Exploring an antibody interface with a HicA toxin

The target is a bacterial addiction module toxin of the HicA family.

Target sequence: MPRIPGVNHLDAVRALEKVGFRIIRQGKHIIMSDGVRQVALPRHNPIKAFTMGGIVQDAGLTVAEFRQLLSVRCQRHCVADRLVRRLD

Starting antibody Fv, with each chain numbered sequentially: VH: QVQLVQSGAEVKKPGSSVKVSCKASGGSIRNYATHWVRQAPGQGLEWMGGILPKFGYEDYNQRFKGRVTITADESTSTAYMELSSLRSEDTAVYYCARDGLYQKKYPTMAYWGQGTLVTVSS VL: DIVMTQTPLSLSVTPGQPASISCRSSQSLLAGDDQNLLHWYLQKPGQSPQLLIYFVSNRASGVPDRFSGSGSGTDFTLKISRVEAEDVGVYYCMQTRSEVPTFGQGTKLEIK

Structure prediction before any mutation:
């Protein structure tokens, strides 16, 4: 079963920023929102794979979409084309 | 429009505890951070802590370490703040405030309760 | 904790005249994708605080456009282009950049 292991919280922040999430608060957890959803990222590393999977689901993303957002190559290409869908 | 309605004013003795409620109208509190902020008479605003029920996360101002407990009851859409070992300097108005999240806008502490006066005196 | 310093602490303004309130933080409020985590609140006499501006310059719902915010890093400003009687109260800046959100001391605005 694919999980998303080994993700650094700053890499997760950068990935979510590519799809319109912005940091709204930096407490014990980093709280991000795109105005439709809210996610909370732990500030310890690596983020456990199960935890990261839950964050991805809460962001309205598939695992495959999130893995693309983690890629350095995706930064310029993925935001506009792939992620028009938001879970209602 | 969200309205936050807090429990009524309380008069307490030093050493006791107080529990203030904050009920959100019109929906679940699960997806929104709720904060507690207090204001001593004639003074400014001090953040005490907050809760985000969806993720089970609670944050506390270390100035209140060990004295503040923040909880939420999603079934009644009510958040609670309990302050223990009360002292006279805890006399203040206690506010709940909630983040907004709608239509691509996410303002922080966007909705405030009416405040609850807690008076601590012998 | 990040210390938030407001100036002036008190302001007396003739109706129709502009007002400007400064907020300085002891550390940068910049986070993530160039968002400064700085917000402004108004507490009218006898009322709860109300949000005016979030993330430096975004007006909250129902806030008139005579209110504007600007700044970055450690220095931020709230401006009221034409003060009205309903604007009286205490203005607070607040930051969400650190683990403990903190408010400025407040700026009391009165009408002359």

All structures and binding outcomes here are computed predictions rather than measurements.

Q: What does heavy Y57K/Y106R do, in CDR-H2 and CDR-H3?

A: It is expected to hurt greatly. Heavy Y57 rests against target H29 and A40, and heavy Y106 against target R22, I24, S33 and G35. The variant cannot be placed reliably, perhaps because flexible positive side chains are poor substitutes for rings on an already basic surface.

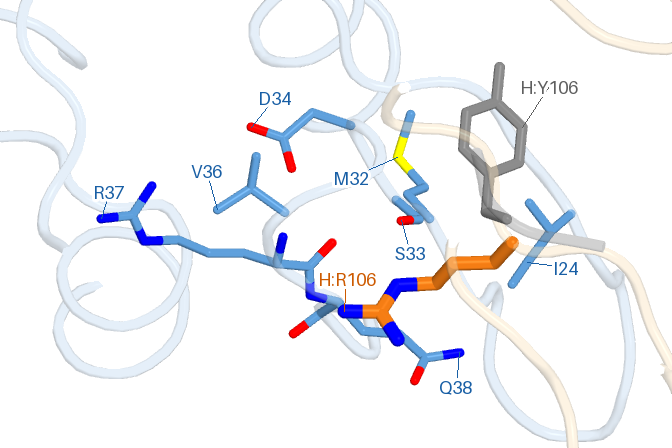
Heavy Y106R is overlaid on the earlier pose, with the old side chain gray, the new one orange, and target residues including I24, S33 and R37 blue. Only one of the repeated predictions is pictured each time, with dashes for its possible hydrogen bonds; the text goes by what most predictions agree on, which may be fewer bonds.

Q: How does the conservative CDR-H3 mutation heavy D99E fare?

A: It comes out behind in the prediction. Heavy D99 forms a salt bridge with target R25. Glutamate keeps the charge but yields no trustworthy pose, suggesting that the length of the acid matters too.

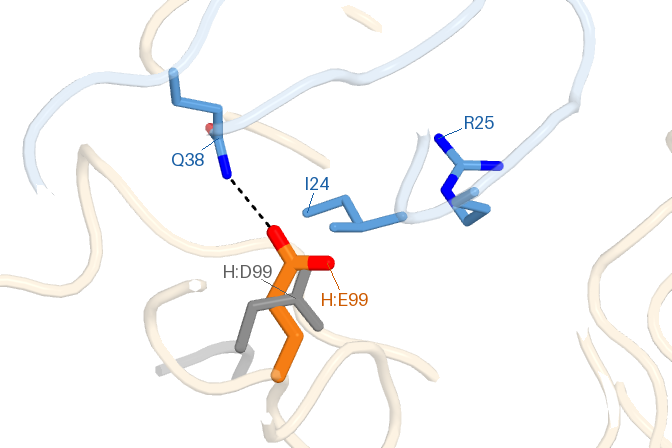
Heavy D99E is shown with target I24, R25 and Q38.

Q: What about light A31G/D34G in CDR-L1?

A: The pair falls far behind in the prediction. Light A31 only grazes target Q26, as light D34 does target R22, so contacts explain little. The variant's placement is uncertain, and two added glycines may leave the loop too flexible.

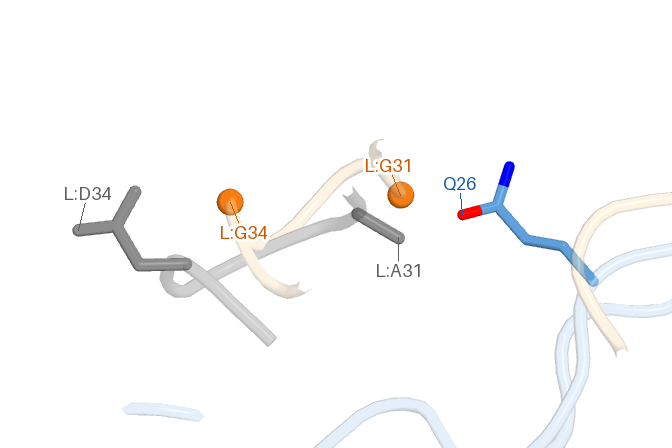
Light A31G/D34G is shown with target Q26.

Q: What follows from light Q35N/V100P, in CDR-L1 and CDR-L3?

A: This is expected to help, and it becomes the incumbent. The shorter amide at light 35 keeps the hydrogen bond to the backbone of target I23, while light 100 has no lasting contact before or after. Heavy N31 gains a backbone hydrogen bond to target Q38. Proline may stiffen its loop, but neither mutation can be credited alone.

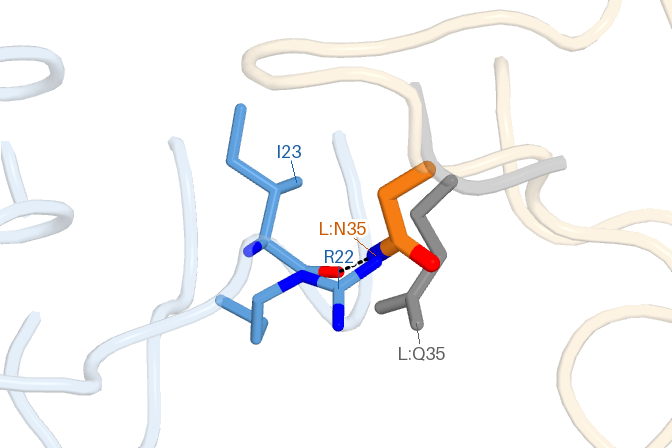
Light Q35N is shown with target R22 and I23.

Q: How does heavy D99N with light E99L, changing both CDR3 loops, compare?

A: It is expected to hurt badly, and no dependable pose emerges. In the incumbent, heavy D99 pairs with target R25, while light E99 touches target G27 and bonds backbone to backbone with target Q26. Removing two acids beside a basic patch plausibly costs attraction.

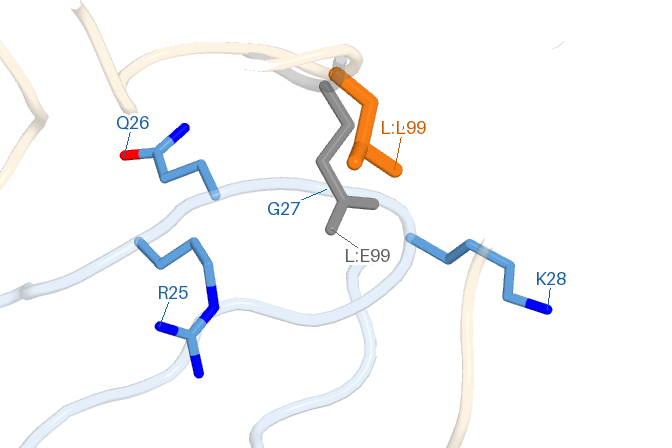
Light E99L is overlaid on the earlier pose beside target R25, Q26, G27 and K28.

Q: And heavy F55Q in CDR-H2 with light L37W in CDR-L1?

A: The prediction puts this far behind, with its geometry unresolved. Heavy F55 covers target Q38, V39 and A40, and light L37 lies against target I23. Glutamine may give up hydrophobic packing, tryptophan may crowd its site, or both.

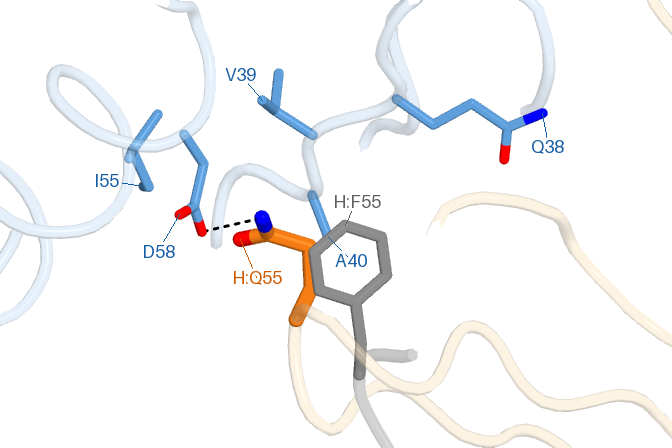
Heavy F55Q is shown with target Q38, V39, A40, I55 and D58.

Q: What happens with heavy H35D in CDR-H1 and light D33Y in CDR-L1?

A: They come out ahead in the prediction and are carried forward. Heavy 35 goes from leaning on target R25 to forming a salt bridge with it. Light 33 keeps its backbone hydrogen bond to target E17 but no longer puts a negative charge beside that acid. Elsewhere, heavy D59 gains a salt bridge with target K28, and heavy K104 a backbone bond with target G35.

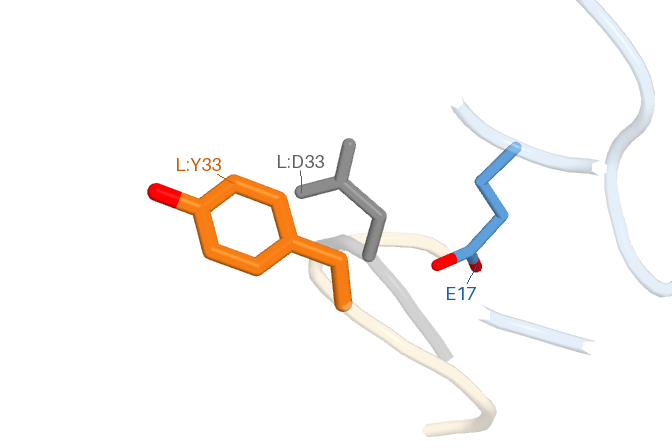
Light D33Y is shown with target E17.

Q: Where does heavy D35Y with light F55N, in CDR-L2, land?

A: It lands far behind in the prediction. Heavy Y35 touches and hydrogen-bonds to target R25, but that arginine loses its salt bridges to heavy 35 and D99, pairing with heavy D59 instead. Light N55 also gives up the ring's contact with target I24. Either disruption could be responsible.

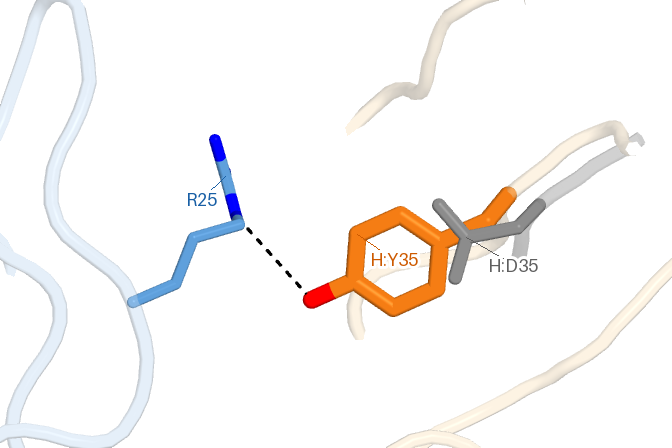
Heavy D35Y is shown with target R25.

Q: What if light Y33D alone restores the original aspartate?

A: The reversion is expected to hurt. The backbone hydrogen bond to target E17 fades to a glancing contact, and neighboring light D34 loses its salt bridge with target R22. This trial isolates a preference for tyrosine over aspartate, probably because target E17 repels the acid.

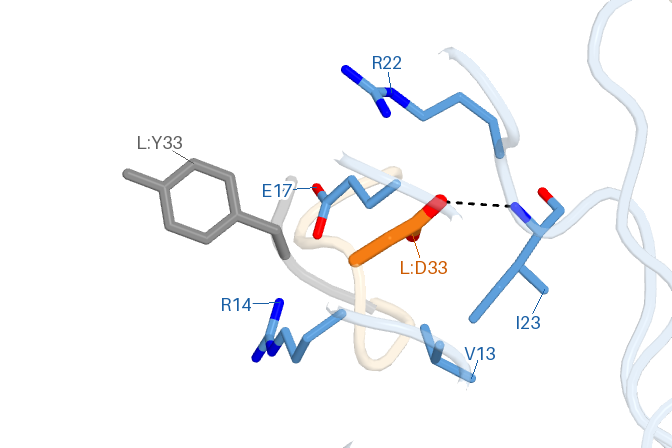
Light Y33D is shown with target residues including E17, R22 and I23.

Q: How do heavy L101H in CDR-H3 and light G32K in CDR-L1 do together?

A: They are expected to hurt severely, leaving no reliable pose. Heavy L101 sits against target G35, V36 and Q38, while light G32 skims target V13, E17 and I23. Histidine may pack less well, and lysine may not suit a loop shape that glycine allows.

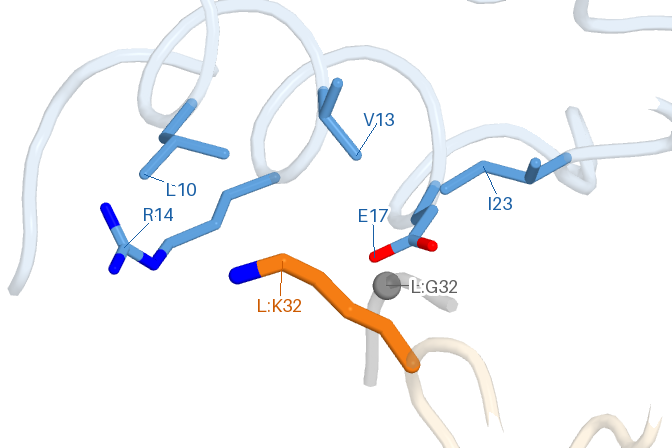
Light G32K is shown with target L10, V13, R14, E17 and I23.

Q: What is the effect of heavy D35Q/L101K?

A: It comes out behind in the prediction. Glutamine only brushes target R25, where aspartate made a salt bridge. Lysine makes faint contact with target G35 and V36, where leucine packed closely. Both losses could contribute.

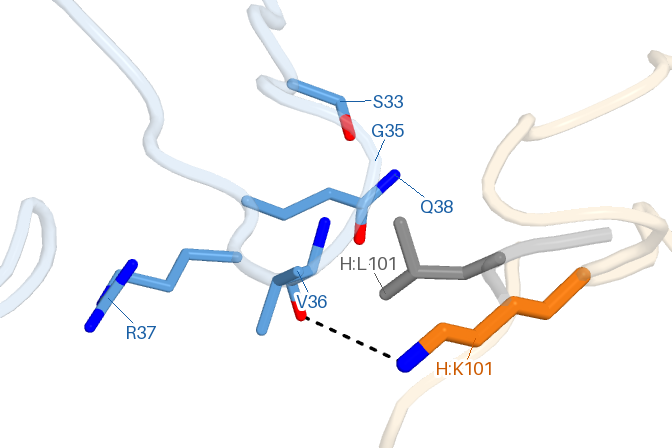
Heavy L101K is shown with target residues including G35, V36 and Q38.

Q: What does light N35D/L37N do in CDR-L1?

A: The prediction leaves it far behind and cannot settle its position. Both original residues engage target I23, light N35 through a hydrogen bond to its backbone and light L37 through packing. Aspartate lacks the amide's hydrogen bond donor and asparagine lacks leucine's nonpolar surface, so both contacts may suffer.

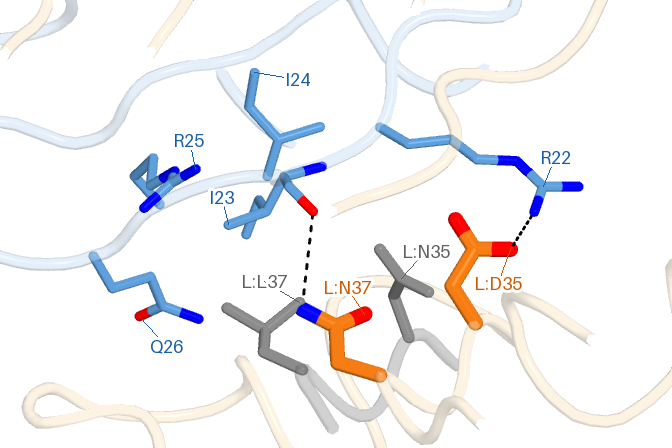
Light N35D/L37N is shown with target R22 through Q26.

Q: How does heavy D35G fare by itself?

A: It comes out about level in the prediction, and the incumbent keeps aspartate. Glycine loses the salt bridge with target R25, and some contacts elsewhere go too, so contacts do not explain the tie. This particular bridge appears dispensable.

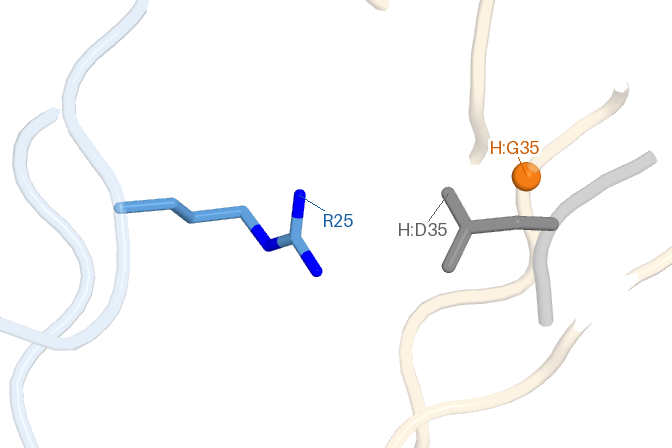
Heavy D35G is shown with target R25.

Q: What about light A31N?

A: This single mutation is expected to hurt greatly. In the incumbent, light A31 nestles against target I23. The variant has no credible pose to inspect, but a larger, polar side chain probably fits poorly where a methyl group meets isoleucine.

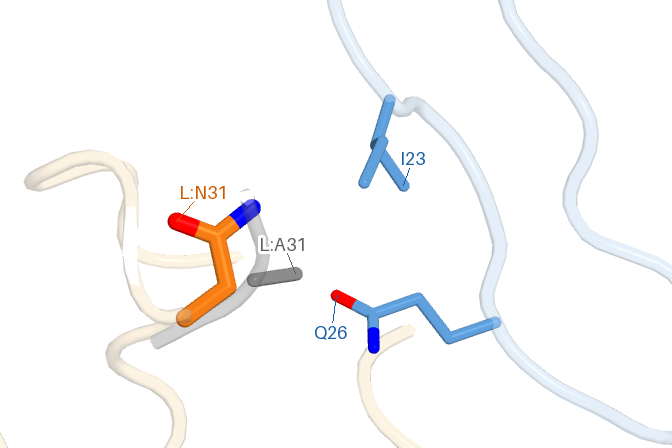
Light A31N is shown with target I23 and Q26.

Q: How does light G32L/Y33D compare?

A: It falls behind in the prediction. Leucine reaches target L10, Q26 and I30, where glycine made only faint contacts with other residues, and light 33 shifts its hydrogen bond from target E17 to the backbone of target I23. Heavy Y57, D59 and L101 each lose a contact. Since light Y33D was unfavorable alone, leucine's own effect is unclear.

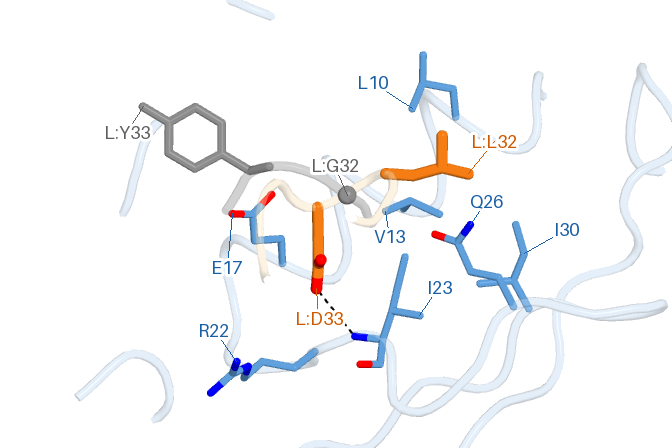
Light G32L/Y33D is shown with target residues including L10, E17, I23, Q26 and I30.

Q: What happens with light P101Y in CDR-L3?

A: It comes out far ahead in the prediction and becomes the incumbent. Proline had no persistent contact, whereas tyrosine lies against target R25 and hydrogen-bonds to the backbone of target Q26. These gains apparently outweigh the losses, which include the salt bridge from heavy D59 to target K28 and the backbone bond from light E99 to target Q26.

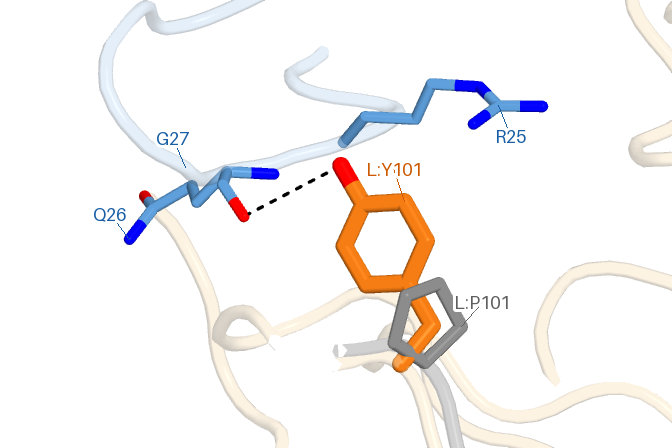
Light P101Y is shown with target R25, Q26 and G27.

The best design overall combines heavy H35D with light D33Y/Q35N/V100P/P101Y. It is predicted to be far ahead of the start, with a confidently modelled interface.

Final sequence: VH: QVQLVQSGAEVKKPGSSVKVSCKASGGSIRNYATDWVRQAPGQGLEWMGGILPKFGYEDYNQRFKGRVTITADESTSTAYMELSSLRSEDTAVYYCARDGLYQKKYPTMAYWGQGTLVTVSS VL: DIVMTQTPLSLSVTPGQPASISCRSSQSLLAGYDNNLLHWYLQKPGQSPQLLIYFVSNRASGVPDRFSGSGSGTDFTLKISRVEAEDVGVYYCMQTRSEPYTFGQGTKLEIK

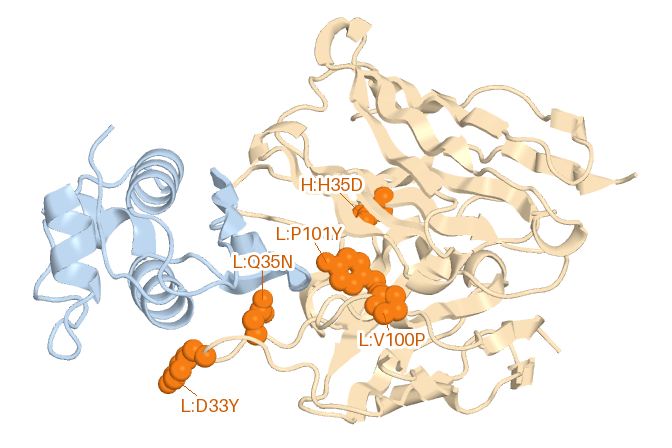
The final complex shows the target in pale blue and the binder in pale orange, with side chains changed from the start as orange spheres.

The predictions favor a binder that surrounds the target stretch from I23 to Q26. Around target R25, they favor aspartate at heavy 99 and tyrosine at light 101, the clearest single gain. Heavy 35 accepts aspartate or glycine, while the larger glutamine and tyrosine appeared only in losing pairs. Target I23 and I24 are met by a small alanine at light 31, an amide at light 35, and hydrophobic light L37 and F55, with light T96 bonding to the target backbone. Near target E17, tyrosine is preferred to an acid at light 33.

Around this core, the predictions favor keeping aromatic heavy F55, Y57 and Y106 and nonpolar heavy L101, although these were changed only in pairs. They disfavor polar or charged replacements at these packing sites, lengthening the acid at heavy 99, and placing glycines at both light 31 and 34.